User: Which surface does this 84-residue minibinder cover on its target, a BLUF domain-containing protein from Brevundimonas?

Target: MLQSAVFLTRSPSGFAQSARWPALIDMRRDQARSLGLAGVAASVDDVIIYAMEGSPGALDGFLQLLGASPCETAPMQAWRQTVQFRIHRVLALSHPLLRPDETAVLQRAIDPGHPRYADIPPLLGAAALHWAMMPYRTPLQATTRLIVS

Starting binder: MKFDFNPNDYQLVINILVEAKYRSEENGISYEEAFKKQIEIRKKRGFSLSELKRILRKIINEIIKNYPPLKDFLEEVLKYVDKL

Here is the predicted structure of the unmutated complex.
């Protein structure tokens, strides 16, 4: 059974701009690969957003790992749904470069007063598709290749 | 902004687009040729051609609207859809 989930954690102020961000992403990528998960991580304000796909047990295991984080707090499962197809074909965690309008949509999607958590997977899926289809240029995505002529 | 689509349709389209990329790389064929093969795979799994074209057009246009950096690439894919 394939599921899609959104997990949120909180990070210290300025964490995504610090040297600790790449280290966290590398750790989460390794954990996702080990669990057979694929997905996207993004940081918006003091919130880290994970949109993940895999088996129910693997998703539960990833949430438990978030609960043992050395630098993230208040982990929560914001959304979960059974799905028929994977959005992400790489058994790894990507972290696409977000445009300001994408960041703004995610800010509103995680607003506690009016959450729209179901909008997160398609937005992050489009951003990840764009990143996968771009020419290789980023140190964080060394194995991605653009093949469109 | 608000996405207006069936989530499973979105996942199907992304799957088709990404698989076509990998098949094109693996087999040394054009992206258009790999895309057409992905359409044939889904037809064998029970999708009608008209259903696939409708889903592809709807979802690709939603992606273009909400994620303009993919516009040039996806407009080319829409031409491939029209040739099916």
């Amino acid at each position: 059974m394939l599921q899609s989930a959104v997990f949120l954690t909180r990070s210290p102020s300025g964490f995504a701009q610090s040297a600790r961000w790449p280290a966290l992403i590398d750790m989460r990528r390794d954990q996702a690969r080990s669990l057979g998960l694929a997905g996207v991580a993004a940081s918006v304000d003091d919130v880290i957003i994970y949109a993940m796909e895999g088996s129910p047990g693997a998703l539960d295991g990833f949430l438990q790992l978030l609960g043992a984080s050395p630098c993230e707090t208040a982990p929560m499962q914001a959304w979960r749904q059974t799905v028929q197809f994977r959005i992400h074909r790489v058994l790894a965690l990507s972290h696409p470069l977000l445009r300001p309008d994408e960041t703004a949509v995610l800010q509103r999607a995680i607003d506690p007063g009016h959450p729209r958590y179901a909008d997160i997977p398609p937005l992050l899926g489009a951003a990840a598709l764009h990143w996968a289809m771009m020419p290789y240029r980023t140190p964080l995505q060394a194995t991605t290749r653009l093949i469109v002529s | 902004m608000k996405f207006d689509f069936n989530p499973n349709d979105y996942q199907l389209v992304i799957n088709i687009l990404v698989e076509a990329k990998y098949r094109s790389e693996e087999n040394g064929i054009s992206y258009e040729e790999a895309f057409k093969k992905q359409i044939e795979i889904r037809k064998k799994r029970g999708f009608s051609l008209s259903e696939l074209k409708r889903i592809l057009r709807k979802i690709i246009n939603e992606i273009i609207k909400n994620y303009p950096p993919l516009k040039d690439f996806l407009e080319e894919v829409l031409k491939y859809v029209d040739k099916l």

Expert: It covers a helical face bearing the target's Pro122, Ala126, Leu129, His130 and Met133, plus a neighboring stretch from Val83 to Arg89. All structures and binding effects here come from computation, not measurement. Each mutant is compared with the parent, the best binder up to that point.

User: Binder Pro68, in helix 4, grazes target Arg99. What is the expected effect of P68E?

Expert: It is expected to enhance binding, and this mutant becomes the parent. Glu68 holds no lasting target contact, so the contacts don't explain the gain, though attraction to nearby Arg99 is possible.

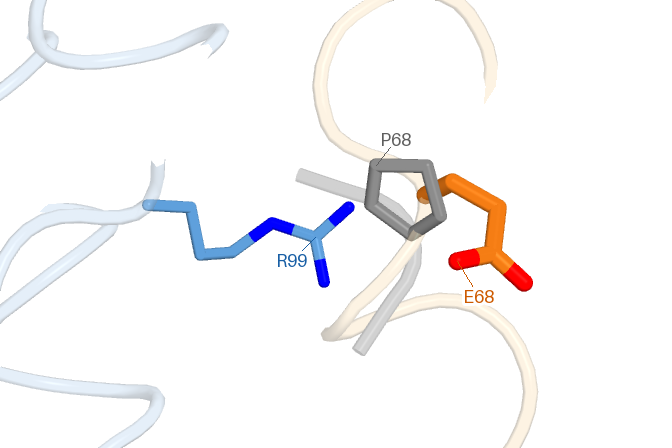
P68E near target Arg99, with the old side chain gray, the new one orange and target residues blue. The close-ups each come from a single predicted structure, whose polar contacts are dashed; the discussion ignores those that don't recur across predictions.

User: Binder Leu70, also in helix 4, rests against target Ala126, Leu129 and His130. Tell me if L70I compromises binding.

Expert: Yes, predicted binding is compromised, and the parent stays. No reliable pose emerges. Isoleucine is equally hydrophobic but branches closer to the backbone, so shape probably matters here.

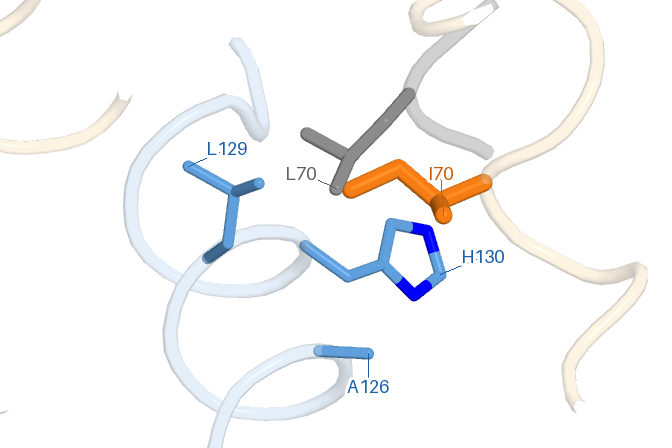
L70I with target Ala126, Leu129 and His130.

User: In binder helix 1, Leu12 lies against target Phe85, and Val18 brushes target Ile87 and Leu129. True or false: L12N with V18T would boost affinity.

Expert: False; predicted affinity goes down, and both are dropped. The binder's placement is uncertain. Both mutations put polar groups beside hydrophobic residues, a plausible cost, but their effects can't be separated.

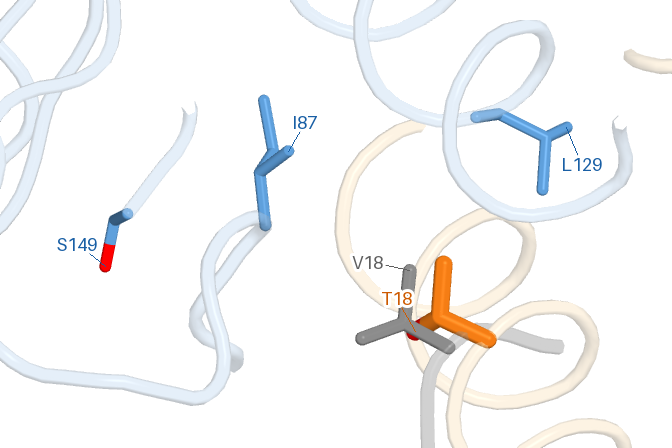
V18T with target Ile87 and Leu129.

User: Binder Lys2, in the opening loop, skims target Arg116, while Leu17 in helix 1 meets target Leu129. Is K2R with L17A an improvement on the parent?

Expert: No, it is predicted to be a large step backward, with no dependable pose. K2R keeps the charge while L17A removes hydrophobic bulk, making the latter the likelier cause, though neither is tested alone.

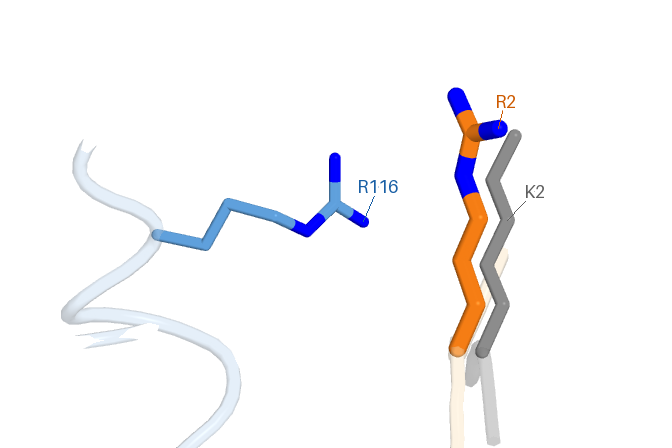
K2R near target Arg116.

User: Binder Tyr22 in helix 1 leans on target Arg89, and Pro69 in helix 4 on target Arg99 and His130. Which way does binding move for Y22W with P69R?

Expert: Sharply downward in the prediction, so neither is kept. The complex can't be placed with confidence. Tryptophan may be too bulky, or the new arginine may repel target Arg99.

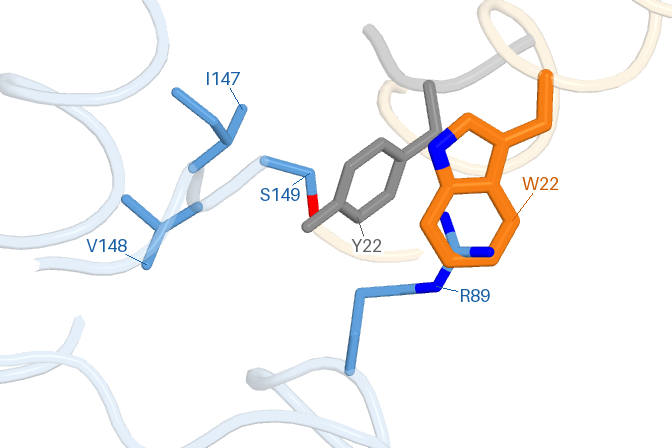
Y22W, laid onto the parent's pose, with target Arg89.

User: Binder Val18 only lightly touches target Ile87 and Leu129. Does V18I reduce affinity?

Expert: Yes, it greatly reduces predicted affinity, and the parent stands. There is no trustworthy pose to show why one extra carbon costs so much in this parent.

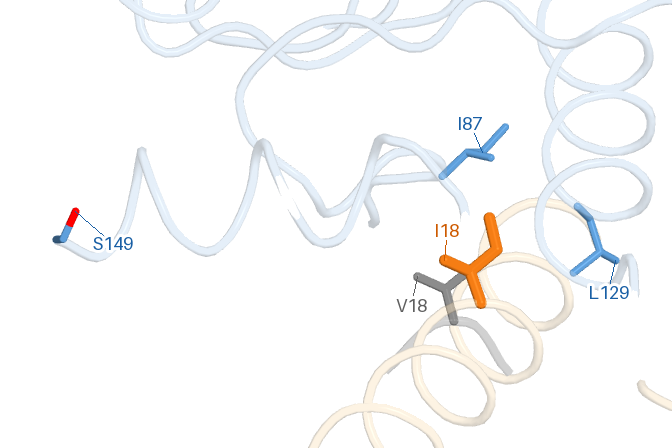
V18I with target Ile87 and Leu129.

User: Binder Ile14, in helix 1, sits against target Ile87. In short, what should I14A do?

Expert: It is expected to diminish binding, so Ile14 stays. The pose is unresolved, but alanine is probably too short to keep that hydrophobic contact.

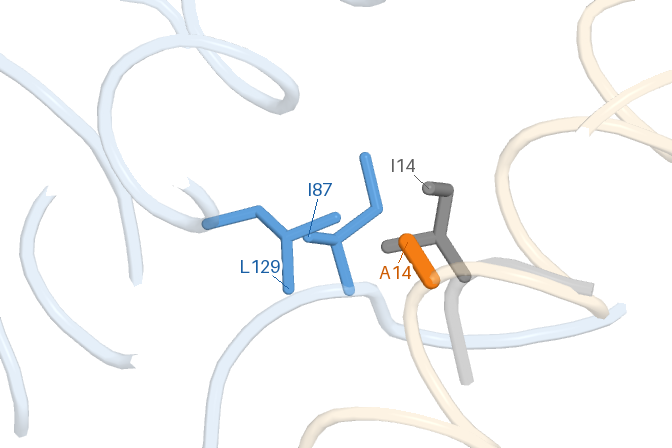
I14A with target Ile87 and Leu129.

User: Binder Pro7 in helix 1 grazes target Gln81, and Arg42 in helix 2 has no consistent target contact. Does P7M with R42Q compromise binding?

Expert: It doesn't; it strengthens predicted binding, and both enter the parent. Met7 reaches target Pro121 and Pro122, while Gln42 brushes target Phe85. Flexible, nonpolar methionine should suit those proline rings, but either mutation could contribute.

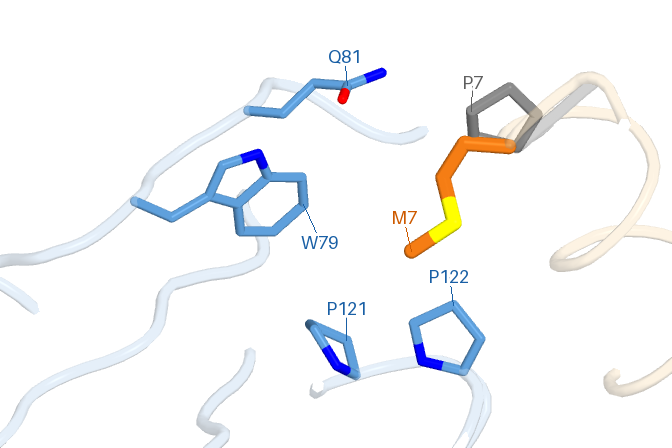
P7M with target Gln81, Pro121 and Pro122.

User: In this parent, binder Gln42 skims target Phe85, and Glu68 skims target Arg99. True or false: Q42E with E68R would boost affinity.

Expert: False; modelled affinity falls, and the parent is unchanged. Neither new residue keeps a stable target contact. A positive charge near Arg99 or a negative one near Phe85 could be unfavorable.

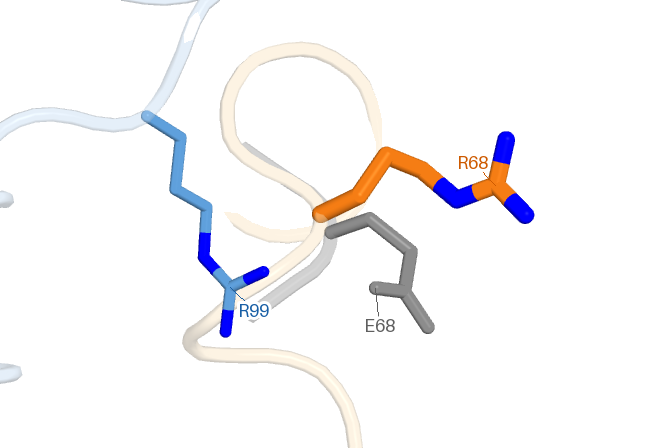
E68R near target Arg99.

User: Binder Lys21 in helix 1 contacts target Ala132 and Met133, and Leu70 contacts target Ala126, Leu129 and His130. Does K21I with L70Y improve on the parent?

Expert: No, it is a major predicted setback and is discarded. The binder shifts: Ile21 and Phe73 meet target Tyr136, and Tyr70 meets target His130, Met134 and Arg137. Binder Tyr31 loses target Met133, and binder Pro69 loses target His130. The ring may not fit leucine's space, though K21I could share the blame.

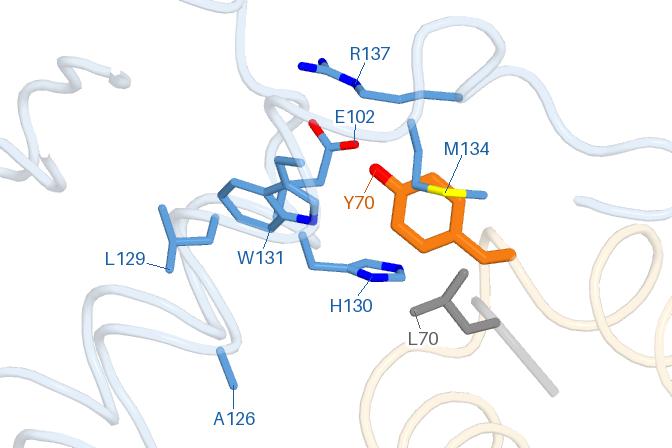
L70Y with target Ala126, Leu129, His130, Met134 and Arg137.

User: Two binder loop residues: Phe47 touches target Phe85, while Tyr67 hydrogen-bonds to target Glu102 and lies against Leu123, Ala126, Ala127 and His130. What direction does binding take with F47I and Y67H?

Expert: Steeply downward, by the prediction, so both are rejected. No credible pose is found. Isoleucine gives up an aromatic ring and histidine is shorter than tyrosine, so either site could suffer.

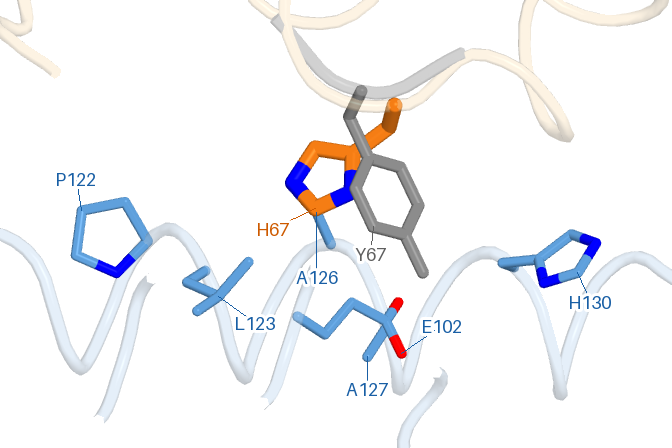
Y67H, laid onto the parent's pose, with target Glu102, Leu123, Ala126 and His130.

User: Binder Phe3, in the opening loop, covers target Asp119, Pro122 and Leu123. Does F3N reduce affinity?

Expert: Yes, it lowers computed affinity, and Phe3 stays. Asn3 makes no persistent contact, the pose moves, and binder Tyr67 loses target Leu123. A small polar group apparently can't replace the ring's broad surface.

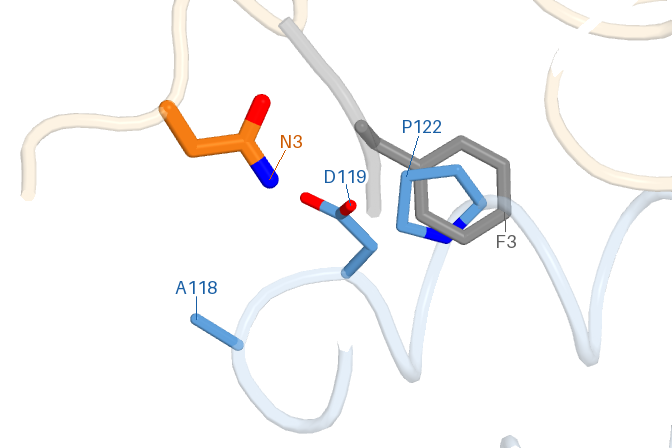
F3N, with the old binder laid onto the new pose, near target Asp119 and Pro122.

User: Binder Met1 touches target Leu123. Tyr10, in helix 1, rests on target Pro122 and hydrogen-bonds to the backbone of Pro122 and Ala126. What is expected from M1S with Y10F?

Expert: Essentially no effect on predicted binding, so the parent stays. Ser1 lets go of the target, and Phe10 keeps the Pro122 contact without the hydrogen bonds. The lost interactions seem dispensable, unless the two mutations offset each other.

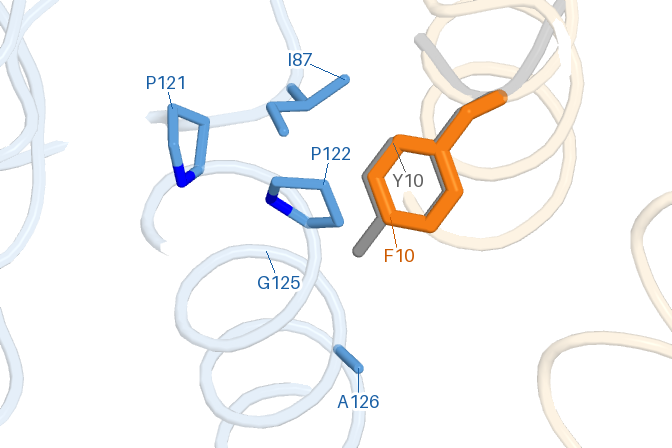
Y10F with target Pro122 and Ala126.

User: Binder Tyr10 has those same contacts, and Val18 brushes target Ile87, Arg89 and Leu129. Tell me if Y10F with V18I compromises binding.

Expert: It doesn't; predicted binding strengthens, and both join the parent. Phe10 stays on target Pro122, Ile18 settles against target Leu129, and binder Met7 gains target Gln81. Nonpolar groups plausibly suit this patch. Yet V18I alone fares very badly in an earlier parent, so its effect seems to depend on Phe10, Met7 or Gln42.

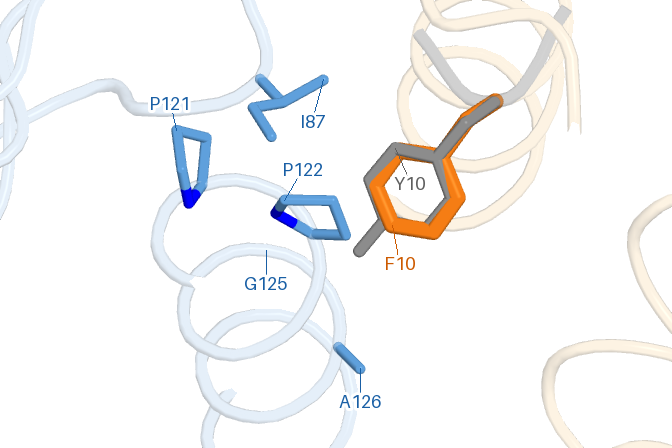
Y10F with target Ile87, Pro122 and Ala126.

User: Binder Tyr67 hydrogen-bonds to target Glu102 and contacts Leu123, Ala126, Ala127 and His130. True or false: Y67F would boost affinity.

Expert: False; predicted affinity drops, and Tyr67 stays. Phe67 keeps most contacts but loses the hydrogen bond and Leu123. Elsewhere, binder Glu19 gains target Arg89, binder Met7 loses target Gln81, and binder Lys21 loses a hydrogen bond to target Ala132's backbone. Only a hydroxyl is removed, so its bond to Glu102 probably matters.

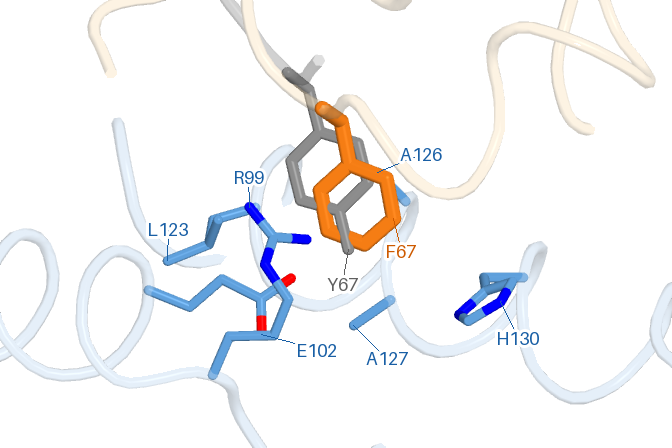
Y67F with target Glu102, Leu123, Ala126, Ala127 and His130.

User: Binder Phe3 and Met7 both touch target Pro122, and Met7 also meets target Gln81. Is F3K with M7K an improvement?

Expert: No, it is predicted to be far worse than the parent, which stays. Lys3 has no regular partner, Lys7 keeps only Gln81, and the binder shifts. Its Ile18 and Tyr22 gain contacts around target Ile87, but its Gln11 loses target Phe85 and Ile87, and its Met1 loses target Leu123. Charged side chains probably make poor cover for Pro122.

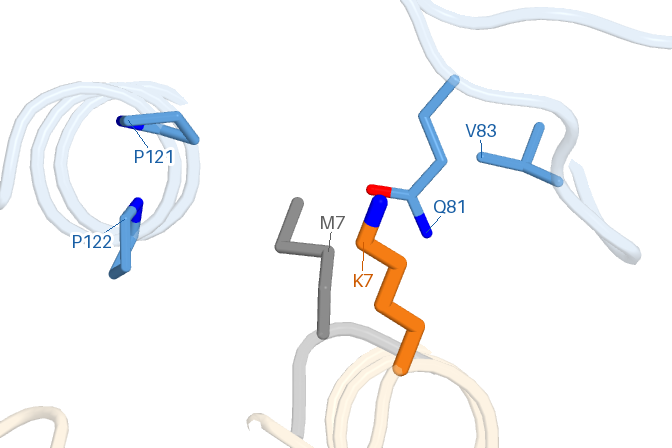
M7K with target Gln81, Pro121 and Pro122.

User: Binder Phe3 rests on target Pro122. Which direction does binding take with F3W?

Expert: Upward: predicted binding improves, and this becomes the parent. Trp3 spans target Asp119 and Pro122, although binder Lys21 loses its hydrogen bond to target Ala132's backbone. The larger ring likely covers more surface, consistent with the contact lost by asparagine and lysine.

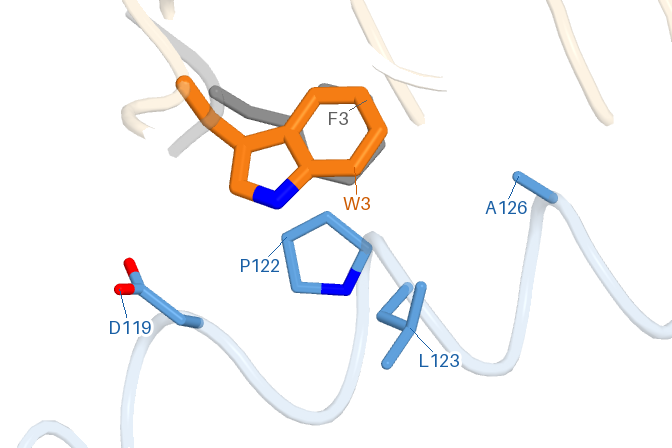
F3W with target Asp119 and Pro122.

User: Binder Gly28, in a loop, has no lasting target contact, while Leu70 meets target Ala126, Leu129 and His130. Does G28I with L70F reduce affinity?

Expert: Yes, predicted affinity falls heavily, and neither is kept. Ile28 still has no partner, and Phe70 trades Ala126 for target Met133. Binder Lys21 gains target Tyr136, but binder Pro69 loses target His130, as in the L70Y mutant. A ring may crowd this site, though replacing glycine could also strain the loop.

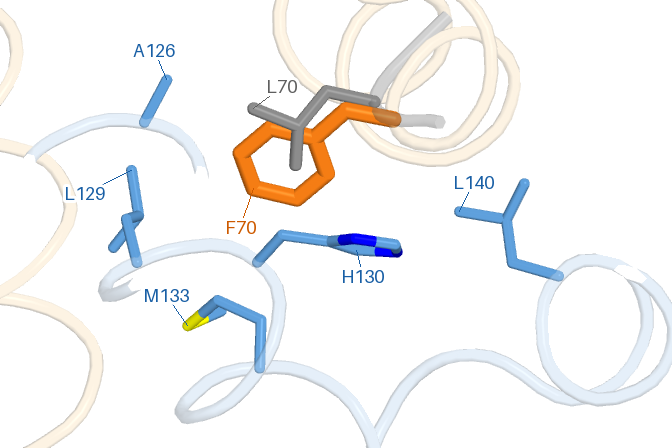
L70F with target Ala126, Leu129, His130 and Met133.

User: Binder Phe5, in the opening loop, touches target Pro122, and Ile18 touches target Leu129. What is the expected effect of F5W with I18H?

Expert: It is expected to diminish binding greatly, so the parent stands. Trp5 keeps Pro122. His18 still meets Leu129 and hydrogen-bonds to the backbone of target Ile87 and Leu129, while binder Gln11 gains contact with target Phe85. The added contacts don't explain the loss; burying polar histidine may cost more than they return, or Trp5 may fit poorly.

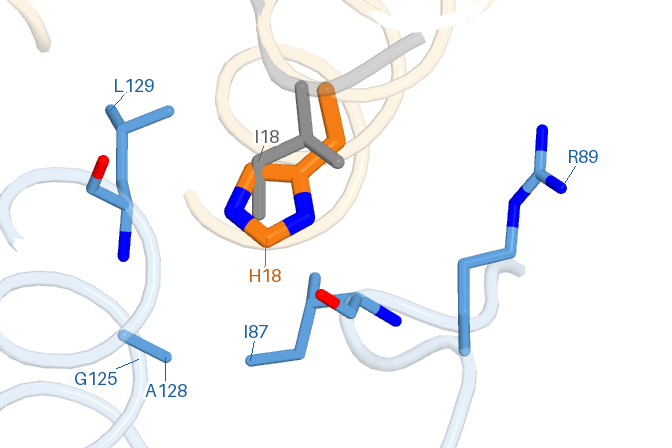
I18H with target Ile87 and Leu129.

User: Which design is best overall?

Expert: The F3W mutant, which also carries P7M, Y10F, V18I, R42Q and P68E. It is predicted to bind far better than the start, with a confidently modelled interface.

Final binder: MKWDFNMNDFQLVINILIEAKYRSEENGISYEEAFKKQIEIQKKRGFSLSELKRILRKIINEIIKNYEPLKDFLEEVLKYVDKL

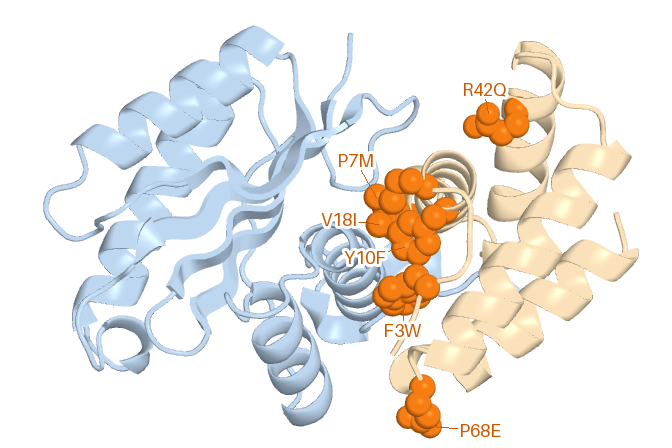
The whole final complex, target pale blue and binder pale orange, with side chains that differ from the start as orange spheres.

User: What does this target want from a binder?

Expert: The predictions favor nonpolar cover for target Pro122: a large aromatic at binder position 3, ideally tryptophan among those tried, alongside Phe5, Met7 and Phe10. Along target Phe85, Ile87 and Leu129, they favor hydrophobic binder residues Leu12, Ile14, Leu17 and Phe47, with Ile18 helpful only in the right background. Against the target's helical face, they favor binder Leu70 and Tyr67, whose hydroxyl reaches target Glu102.

At the edges, binder Glu68 is favored near target Arg99. The final model also has binder Glu19 and Glu26 forming salt bridges with target Arg89, and binder Asn8, Gln11 and Asn15 hydrogen-bonding to the target's backbone, though none of these is tested by mutation.

The predictions argue against shrinking the hydrophobic anchors or making them polar, removing binder Tyr67's hydroxyl, and putting isoleucine at binder position 70. Rings at 70 and arginine at 68 or 69 also look unfavorable, though that evidence comes only from paired mutations.